# Reading an antibody interface on a restriction endonuclease

Our starting design is an antibody Fv that sits on its target using all three heavy-chain (HC) loops and the first and third light-chain (LC) loops. The target is a restriction endonuclease from the Terrabacteria group, or possibly one domain of it. Every structure and binding outcome here comes from prediction, and none has been measured.

Target sequence: MSGEEFEEFIAKIFCKMGYIANVTQYSHDFGVDIIAEKDGRKIGIQAKCYANPVSNSAIQEIVAGIKYYDCQKGLVITNNIFTKAAIELAQANSIQLWDRKKLEEKISETFS

Starting design: VH: QVQLVQSGAEVKKPGASVKVSCKASGYTFTNSSINWVRQAPGQGLEWMGLIIVYNGKTNYAQKLQGRVTMTTDTSTSTAYMELRSLRSDDTAVYYCARLDRDGFFLYWGQGTLVTVSS VL: DIQMTQSPSSLSASVGDRVTITCKASQNIDDKLGWYQQKPGKAPKRLIYSASSLSSGVPSRFSGSGSGTEFTLTISNLQPEDFATYYCQQRLILPLTFGQGTKLEIK

Folding the sequences together gives this model.
């Protein structure tokens, strides 16, 4: 699955959850690939389809991105796992993380 | 195809202002930021700042804070960079540039030479 | 700010040679590094993105390696059109910063 295909798939999950979710090119500046909006609140989403664990640099990017795109929450989603450093930085900056297990749970809940 | 076409060369006196334009085509203008990079004669590349076209937010290099303004006109798909209180060390080629999806600069304008002399 | 230091500042080489240019970041930037080629009077041209990924249309004699703080651009089998100035650039955090450049001249 390509990175673009993964982004579109994540956007569909959020649409099924009741969000208005759009994949946009402006997100590439600051690691926000999707903006999902519900009840006037925005989630900035980074979608990483990687062969390797997601590192803390992804978190550094989205911390800036949620500020620049006026998002109330930040979320990083991967089909893999996060490094310990990424998890620690996400906790310190209140960034939510969905690893492969969490993503599979959401797919099950959304499309079952 | 993506193109960034800049306004022509300018000659200015110290203390004046310059406004360089960058007309974008071949993509949806609001989908990406526009960055400005300058290069003094014989020198390296210096990032000046960016504007996020989608919401108008800017980030300027600290050295230029207070002297630079970056704007856009979405009806003409044009970005502008204005540099005020010009000094001779502002003599440079000014580039507009856009990231590709990978987050690195792929698309550059042709450059605009601004010469500041007495 | 993240400082990017290139070495060497200049080098001379012959057509057919292999050359290596090094870029050091003042802090860990993971793989958030690009390499650009610039010829006189022209805008920079991207060669490598994400430390090691070759831009479309760039010859395979160009390669990038490294992560963290130390990065290398290697040009194999130098061609006449490769004599130019090369810049590395980080994009992990603002302000975006470039190395000072490496001028590759024909011997």

Numbering runs sequentially along each chain and follows no antibody scheme. Binder residues carry HC or LC, and all others belong to the target.

In the model, HC Leu50, HC Ile52, HC Tyr54 and LC Leu94 cover an aromatic surface made of target Tyr26, Phe30, Tyr68 and Tyr69. Beside it, target Asp29 meets HC Ser33 and HC Leu99. Salt bridges join HC Lys57 to Asp70, HC Arg101 to Glu7 and LC Arg91 to Glu61. Each variant is built on and compared with the current lead, the best design so far.

## The aromatic surface and Asp29

Problem: Determine whether HC serine 32 to phenylalanine, with LC leucine 94 to alanine, retains, exceeds or falls short of the starting design's binding.

Solution: It falls far short in the prediction. Originally HC Ser32 only grazes Tyr26 and Asp29, while LC Leu94 rests against Phe30 and Tyr68. The variant cannot be placed reliably, so its contacts are unknown. Alanine may leave those rings poorly covered, but we cannot separate the two substitutions.

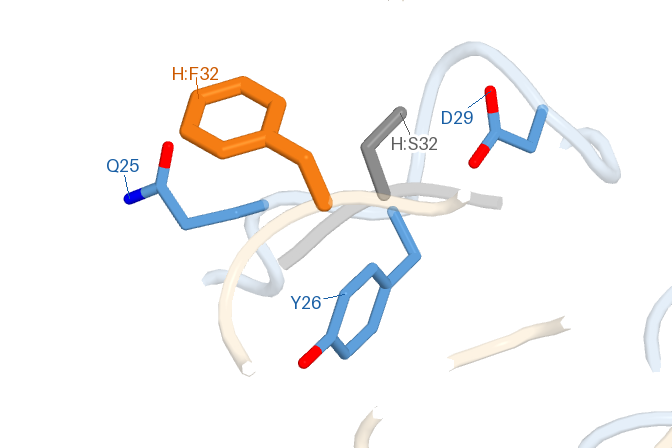
HC serine 32 to phenylalanine near target Gln25, Tyr26 and Asp29, with the old side chain gray, the new one orange and the target's residues blue. In every panel, a dashed line is a polar contact in that particular model; only those that persist from model to model count as bonds in the text.

Problem: Does HC leucine 50 to arginine, with HC tyrosine 54 to asparagine, impair binding?

Solution: Yes, predicted binding is impaired. In the current lead, HC Leu50 lies on Phe30, and HC Tyr54 on Tyr26 and Tyr69. No dependable model of the new complex emerges, though polar replacements plausibly suit these rings less well.

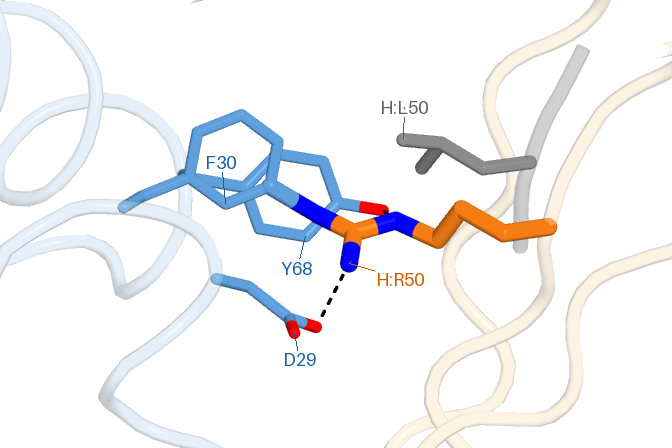
HC leucine 50 to arginine near target Asp29, Phe30 and Tyr68.

Problem: What is your best estimate: does LC leucine 96 to arginine strengthen, weaken or preserve binding?

Solution: It strengthens binding, by the computed estimate. The leucine has no steady contact with the target, whereas the longer arginine donates a hydrogen bond to the backbone of Asp29. That bond appears to outweigh the loss of HC Leu50's packing against Phe30. This variant becomes the current lead.

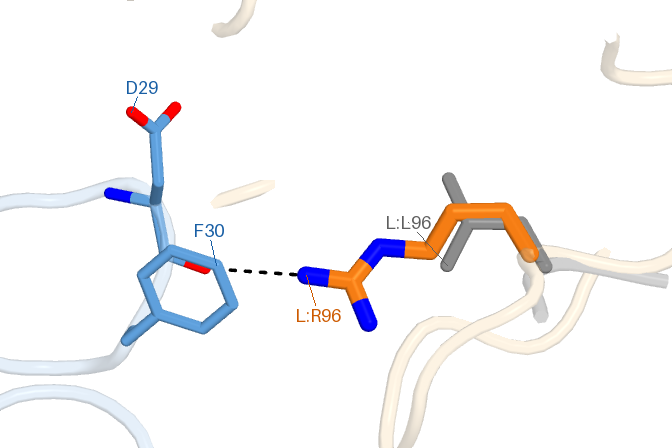
LC leucine 96 to arginine near target Asp29 and Phe30.

Problem: Does HC leucine 99 to threonine, with LC isoleucine 93 to leucine, compromise binding relative to the current lead?

Solution: No, it is a predicted improvement. HC Thr99 keeps the leucine's packing against Asp29 and adds a hydrogen bond, as a hydroxyl beside a carboxylate can. LC Leu93 brushes Gln60, where isoleucine had no lasting contact. Elsewhere, HC Leu50 returns to Phe30 and HC Arg101 gains a hydrogen bond to His28. Neither substitution is tested alone, and both carry forward.

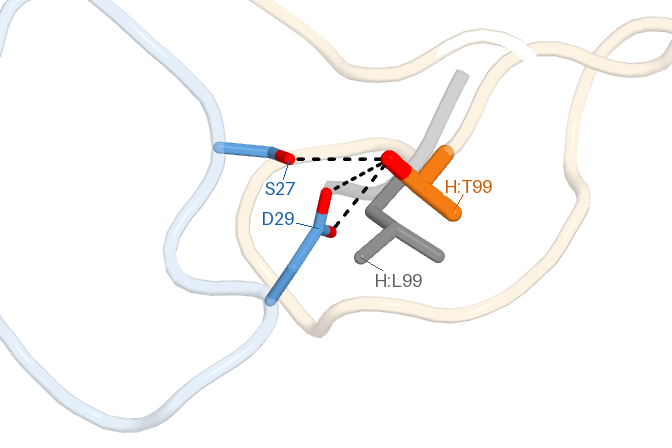
HC leucine 99 to threonine near target Ser27 and Asp29.

## The surrounding acids and serines

Problem: Is binding enhanced by HC lysine 57 to asparagine together with LC leucine 92 to threonine?

Solution: No, predicted binding is greatly diminished. HC Lys57 lies along Tyr68 and forms a salt bridge with Asp70, and asparagine trades these for hydrogen bonds to Asp70 and the Tyr68 backbone. LC Thr92 gives up packing on Ser57 and merely skims Gln60. HC Tyr54 and HC Asn55 gain hydrogen bonds to Lys42 and Asp70 respectively, while HC Thr99 loses its packing. The added bonds apparently cannot repay the lost charge pairing and close fit.

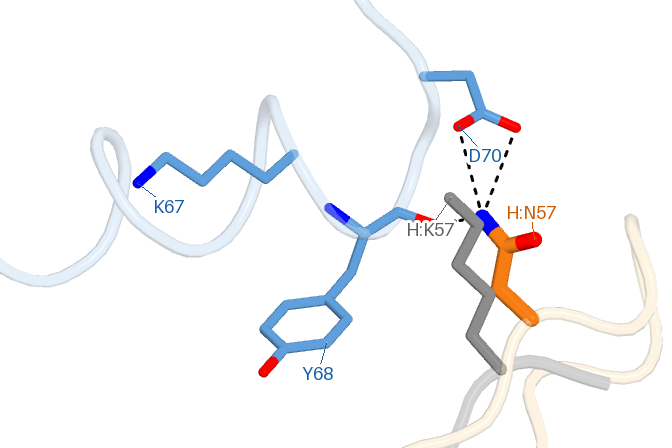
HC lysine 57 to asparagine near target Lys67, Tyr68 and Asp70.

Problem: What does HC serine 32 to glutamine, with LC aspartate 30 to glutamate, do to affinity?

Solution: It sharply reduces predicted affinity. HC position 32 only shifts a faint contact from Tyr26 to Ser27. LC Asp30 hydrogen-bonds to Ser55 and Ser57, but glutamate just grazes them and their neighbors, suggesting that the same charge on a longer arm fits poorly. HC Thr99's packing and HC Arg101's bond to His28 also disappear, and either substitution may contribute.

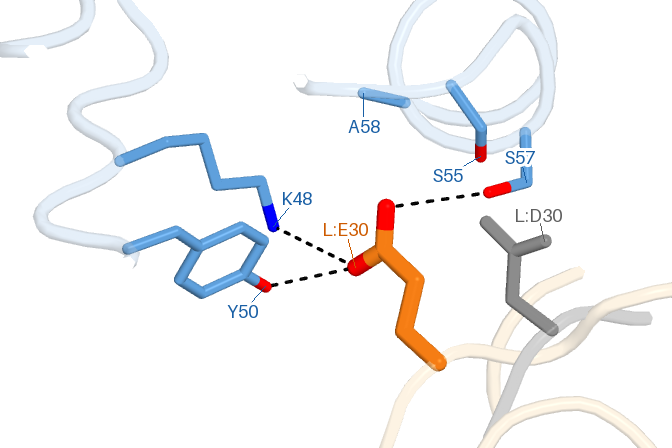
LC aspartate 30 to glutamate near target Tyr50, Ser55, Ser57 and Ala58.

Problem: Determine whether combining HC threonine 58 to arginine, HC arginine 101 to histidine and LC asparagine 28 to isoleucine retains, exceeds or falls short of the current lead's binding.

Solution: It retains about the same predicted binding. HC Arg101 forms salt bridges with Glu4 and Glu7 and contacts His28, while histidine offers only a hydrogen bond to Glu4. The other two positions stay marginal. New contacts from LC Gln27 to Gln60 and LC Leu92 to Glu61 may compensate. The current lead stays.

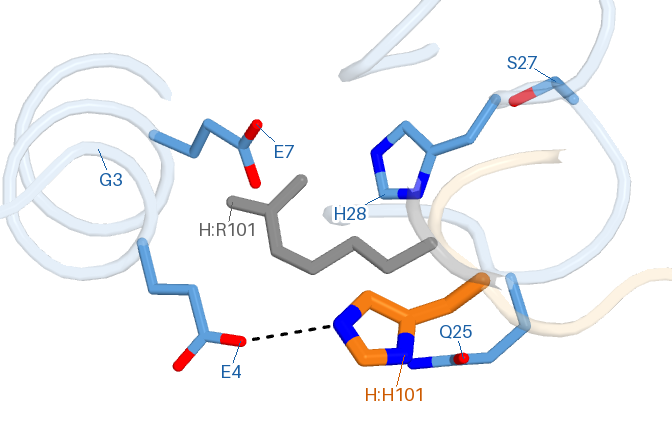
HC arginine 101 to histidine near target Glu4, Glu7 and His28.

Problem: Do HC threonine 99 to phenylalanine, LC aspartate 30 to asparagine and LC lysine 32 to aspartate together impair binding?

Solution: Yes, predicted binding is severely impaired. LC Lys32 sits near the like charge of target Lys48, so reversing it looks attractive. Yet the variant also removes the hydroxyl that bonds to Asp29 and neutralizes the partner of Ser55 and Ser57. With no trustworthy placement of the binder, we cannot apportion the damage.

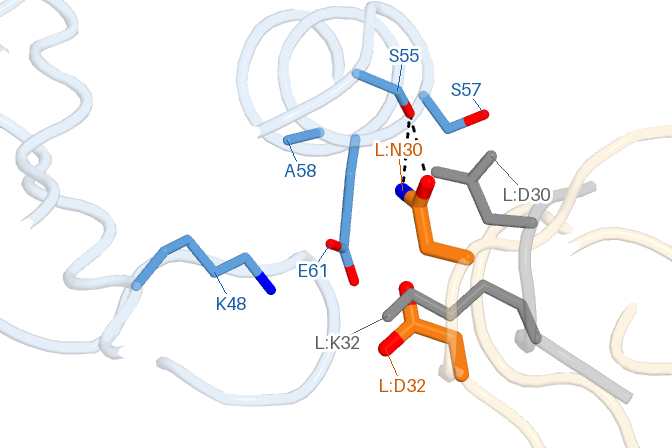
LC aspartate 30 to asparagine and LC lysine 32 to aspartate near target Lys48, Ser55 and Ser57.

Problem: Would you estimate that LC leucine 92 to glutamine, with LC leucine 94 to glutamine, strengthens, weakens or preserves binding?

Solution: It weakens binding, as modelled. LC Gln92 keeps its packing on Ser57, adds a bond to that residue's backbone and reaches Glu61. LC Gln94 keeps Phe30 but loses Tyr68. Meanwhile LC Arg96 exchanges its backbone bond to Asp29 for a salt bridge, HC Thr99 loses its packing, and HC Arg101 loses its His28 bond. Poorer hydrophobic cover of the rings is one possible cause.

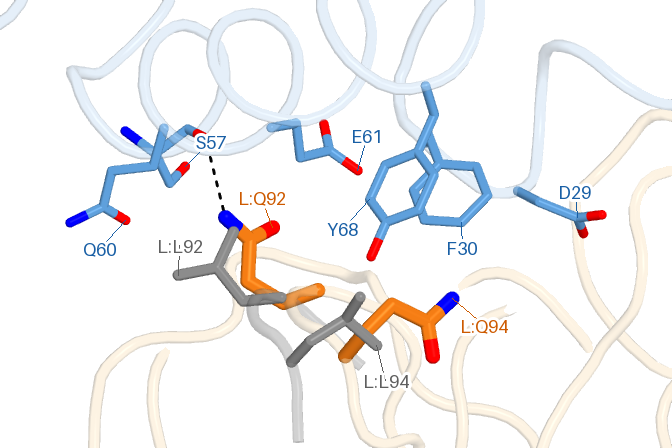
LC leucines 92 and 94 to glutamine near target Phe30, Ser57, Glu61 and Tyr68.

## The heavy-chain loops

Problem: Do HC asparagine 31 to serine, HC lysine 57 to glutamine and HC aspartate 100 to asparagine compromise binding?

Solution: Yes, they are predicted to compromise it. HC Ser31 only brushes Gln25, where asparagine packed. HC Gln57 stays on Tyr68 but lacks the salt bridge to Asp70. HC position 100 loses a faint contact with Asp29, and HC Arg101 its His28 bond. The missing charge at HC position 57 is a reasonable suspect, though it is not isolated.

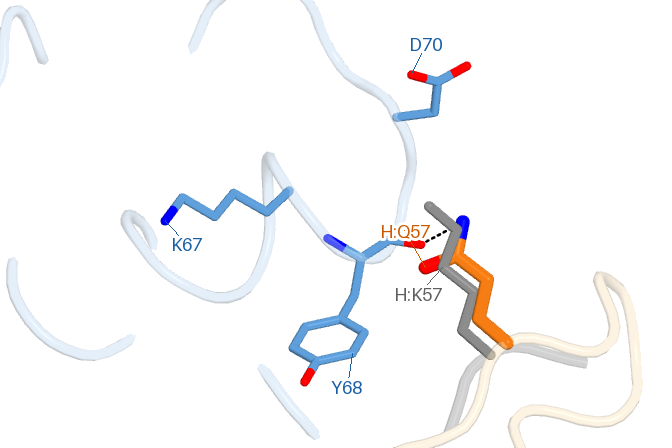
HC lysine 57 to glutamine near target Lys67, Tyr68 and Asp70.

Problem: Is binding enhanced by HC threonine 30 to glutamine, HC serine 33 to glutamate and HC arginine 101 to asparagine?

Solution: No, computed binding is much diminished, and the complex is too uncertain to read. In the current lead, HC Thr30 hardly meets Tyr26, HC Ser33 bonds to Asp29, and HC Arg101 pairs with Glu4 and Glu7. Adding an acid and removing a base probably suits this acidic surface badly.

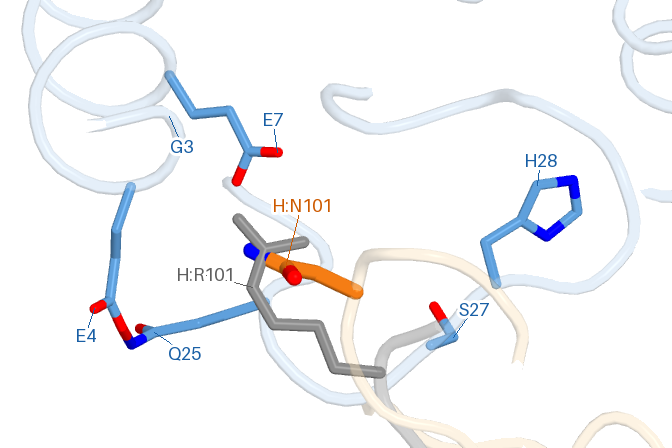
HC arginine 101 to asparagine near target Glu4, Glu7 and His28.

Problem: What does HC serine 33 to threonine do to affinity?

Solution: It leaves predicted affinity essentially alone. Threonine keeps a hydroxyl and the hydrogen bond to Asp29, which may be what matters here. Its added packing on Asp29, and that of LC Leu92 on Glu61, bring no clear gain, so the serine stays.

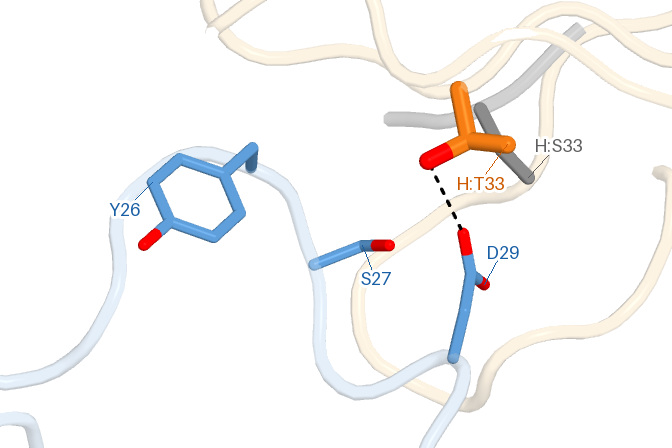
HC serine 33 to threonine near target Tyr26, Ser27 and Asp29.

Problem: Determine whether HC threonine 58 to lysine retains, exceeds or falls short of the current lead's binding.

Solution: It retains it, according to the prediction. Both residues make only glancing contact with Tyr68, which probably explains the tolerance. HC Arg101 loses its His28 bond at no evident cost. The substitution is not carried forward.

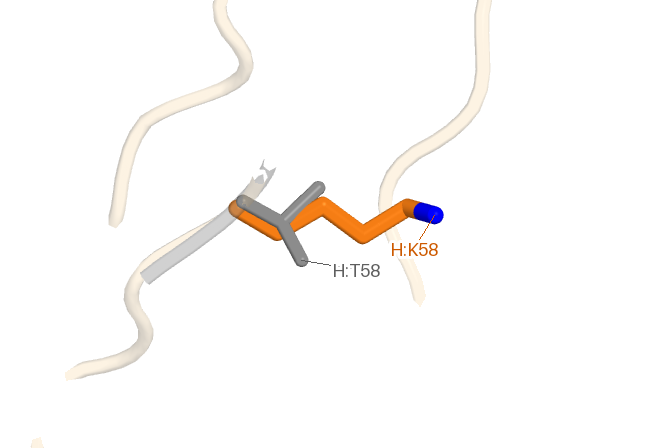
HC threonine 58 to lysine, with no target residue near enough to be drawn.

Problem: Do HC serine 32 to valine, HC aspartate 100 to glutamate and LC leucine 92 to isoleucine impair binding?

Solution: Yes, binding is expected to suffer. HC position 32 loses its slight touch on Tyr26, HC position 100 moves from grazing Asp29 to grazing Ser27 and His28, and LC Ile92 sits on Ser57 as leucine did. These small shifts do not explain the decline.

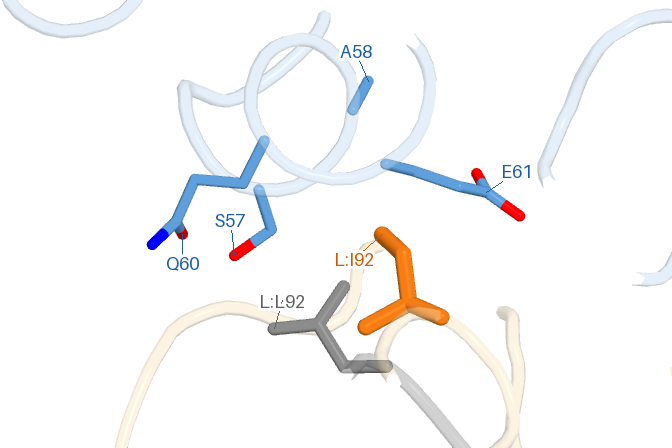
LC leucine 92 to isoleucine near target Ser57, Gln60 and Glu61.

Problem: By your estimate, do HC asparagine 31 to aspartate, HC serine 32 to phenylalanine and HC aspartate 102 to tyrosine strengthen, weaken or preserve binding?

Solution: They strengthen it in the prediction, and all three join the current lead. HC Asp31 keeps the packing on Gln25 and restores a backbone-to-backbone hydrogen bond with Tyr26 that the starting design had. HC Phe32 skims Gln25 where serine skimmed Tyr26, HC position 102 has no steady contact either way, and HC Arg101 loses its His28 bond. The restored bond may help, but the contacts single out no substitution. Notice that HC Phe32 is acceptable here, which points toward LC Ala94 as the trouble in our first variant.

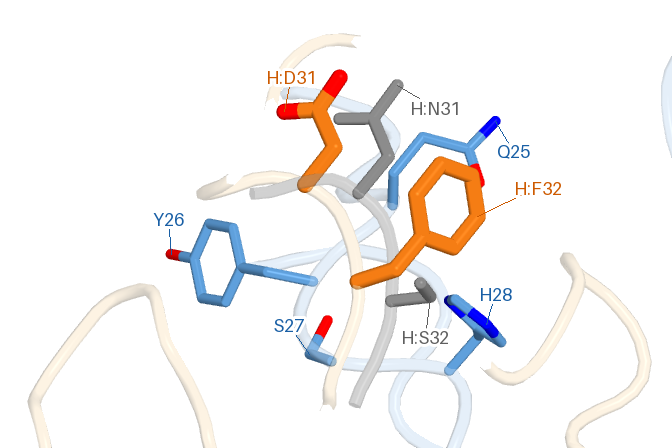
HC asparagine 31 to aspartate and HC serine 32 to phenylalanine near target Gln25, Tyr26, Ser27 and His28.

## Beside Asp70 and Asp29

Problem: Does HC lysine 57 to tyrosine compromise binding relative to the current lead?

Solution: Yes, it compromises predicted binding heavily. Tyrosine still lies against Tyr68, but the salt bridge to Asp70 and a hydrogen bond to the Lys67 backbone are gone. Farther away, LC Arg91 loses a bond to the Asp29 backbone and LC Gln27 gains one to Gln60. This lone substitution suggests that packing cannot replace lysine's charged tip, in keeping with the asparagine and glutamine variants.

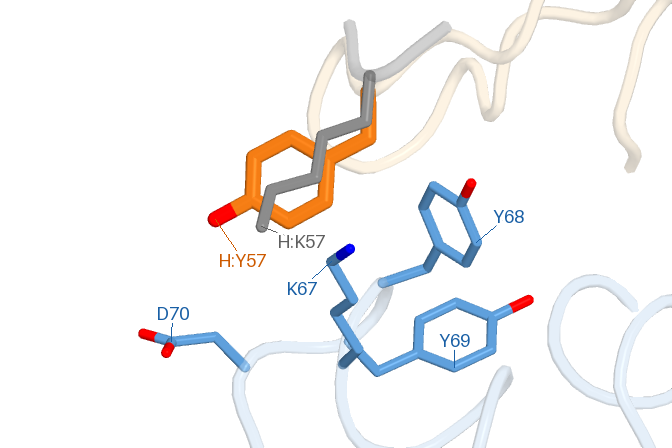
HC lysine 57 to tyrosine near target Lys67, Tyr68, Tyr69 and Asp70.

Problem: Is binding enhanced by LC arginine 96 to leucine?

Solution: No, modelled binding is diminished. Restoring the original leucine removes the hydrogen bond to the Asp29 backbone and supplies nothing in its place. With this exchange isolated in both directions, we have good grounds to infer that the bond helps. The arginine stays.

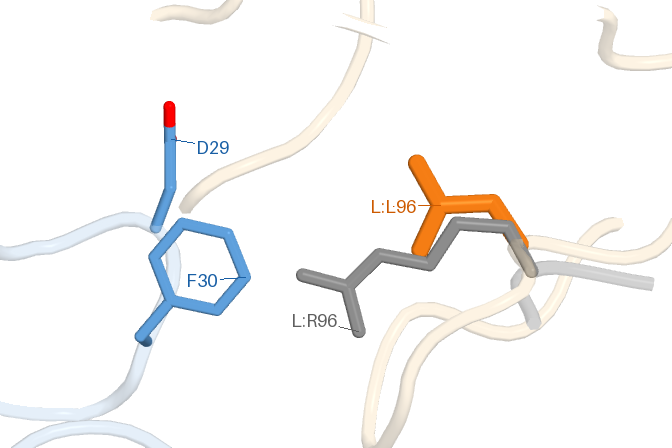
LC arginine 96 to leucine near target Asp29 and Phe30.

## The whole interface

The best design overall carries HC Asp31, HC Phe32, HC Thr99, HC Tyr102, LC Leu93 and LC Arg96. Its predicted binding is far better than the starting design's, although confidence in the modelled interface is only moderate.

Final design: VH: QVQLVQSGAEVKKPGASVKVSCKASGYTFTDFSINWVRQAPGQGLEWMGLIIVYNGKTNYAQKLQGRVTMTTDTSTSTAYMELRSLRSDDTAVYYCARTDRYGFFLYWGQGTLVTVSS VL: DIQMTQSPSSLSASVGDRVTITCKASQNIDDKLGWYQQKPGKAPKRLIYSASSLSSGVPSRFSGSGSGTEFTLTISNLQPEDFATYYCQQRLLLPRTFGQGTKLEIK

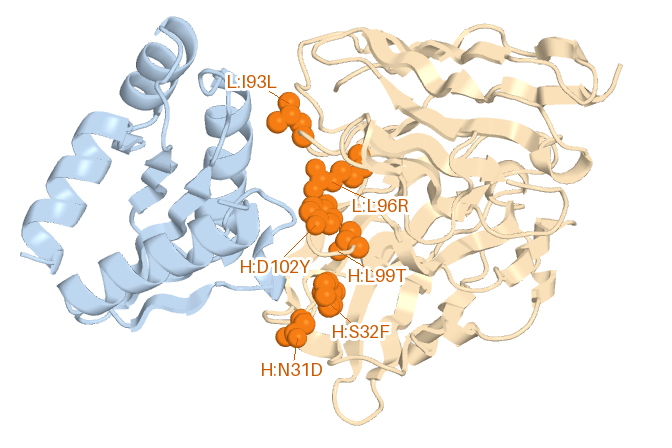
The final complex, with the target pale blue, the binder pale orange and the side chains that differ from the start as orange spheres.

What, then, does this target want? Around Asp29, the predictions favor hydrogen-bond donors: arginine at LC 96, serine or threonine at HC 33 and, on less direct evidence, threonine at HC 99. At HC 57 they favor lysine, which can both lie along Tyr68 and pair with Asp70.

Variants with several substitutions suggest keeping hydrophobic or aromatic side chains at HC 50, HC 54 and LC 94 over the target's rings, alongside the untested HC Ile52. They also favor a short aspartate at LC 30 and leucine at LC 92 near Ser57. HC Arg101 complements Glu4 and Glu7, though one histidine variant does about as well, and HC 58 tolerates long, basic residues.

The predictions argue against neutralizing HC 57 and, more tentatively, against crowding Asp29 with an acid or a large ring, or putting small or polar residues over the aromatic surface. They give little reason to add hydrogen bonds at the price of established packing and charge pairs.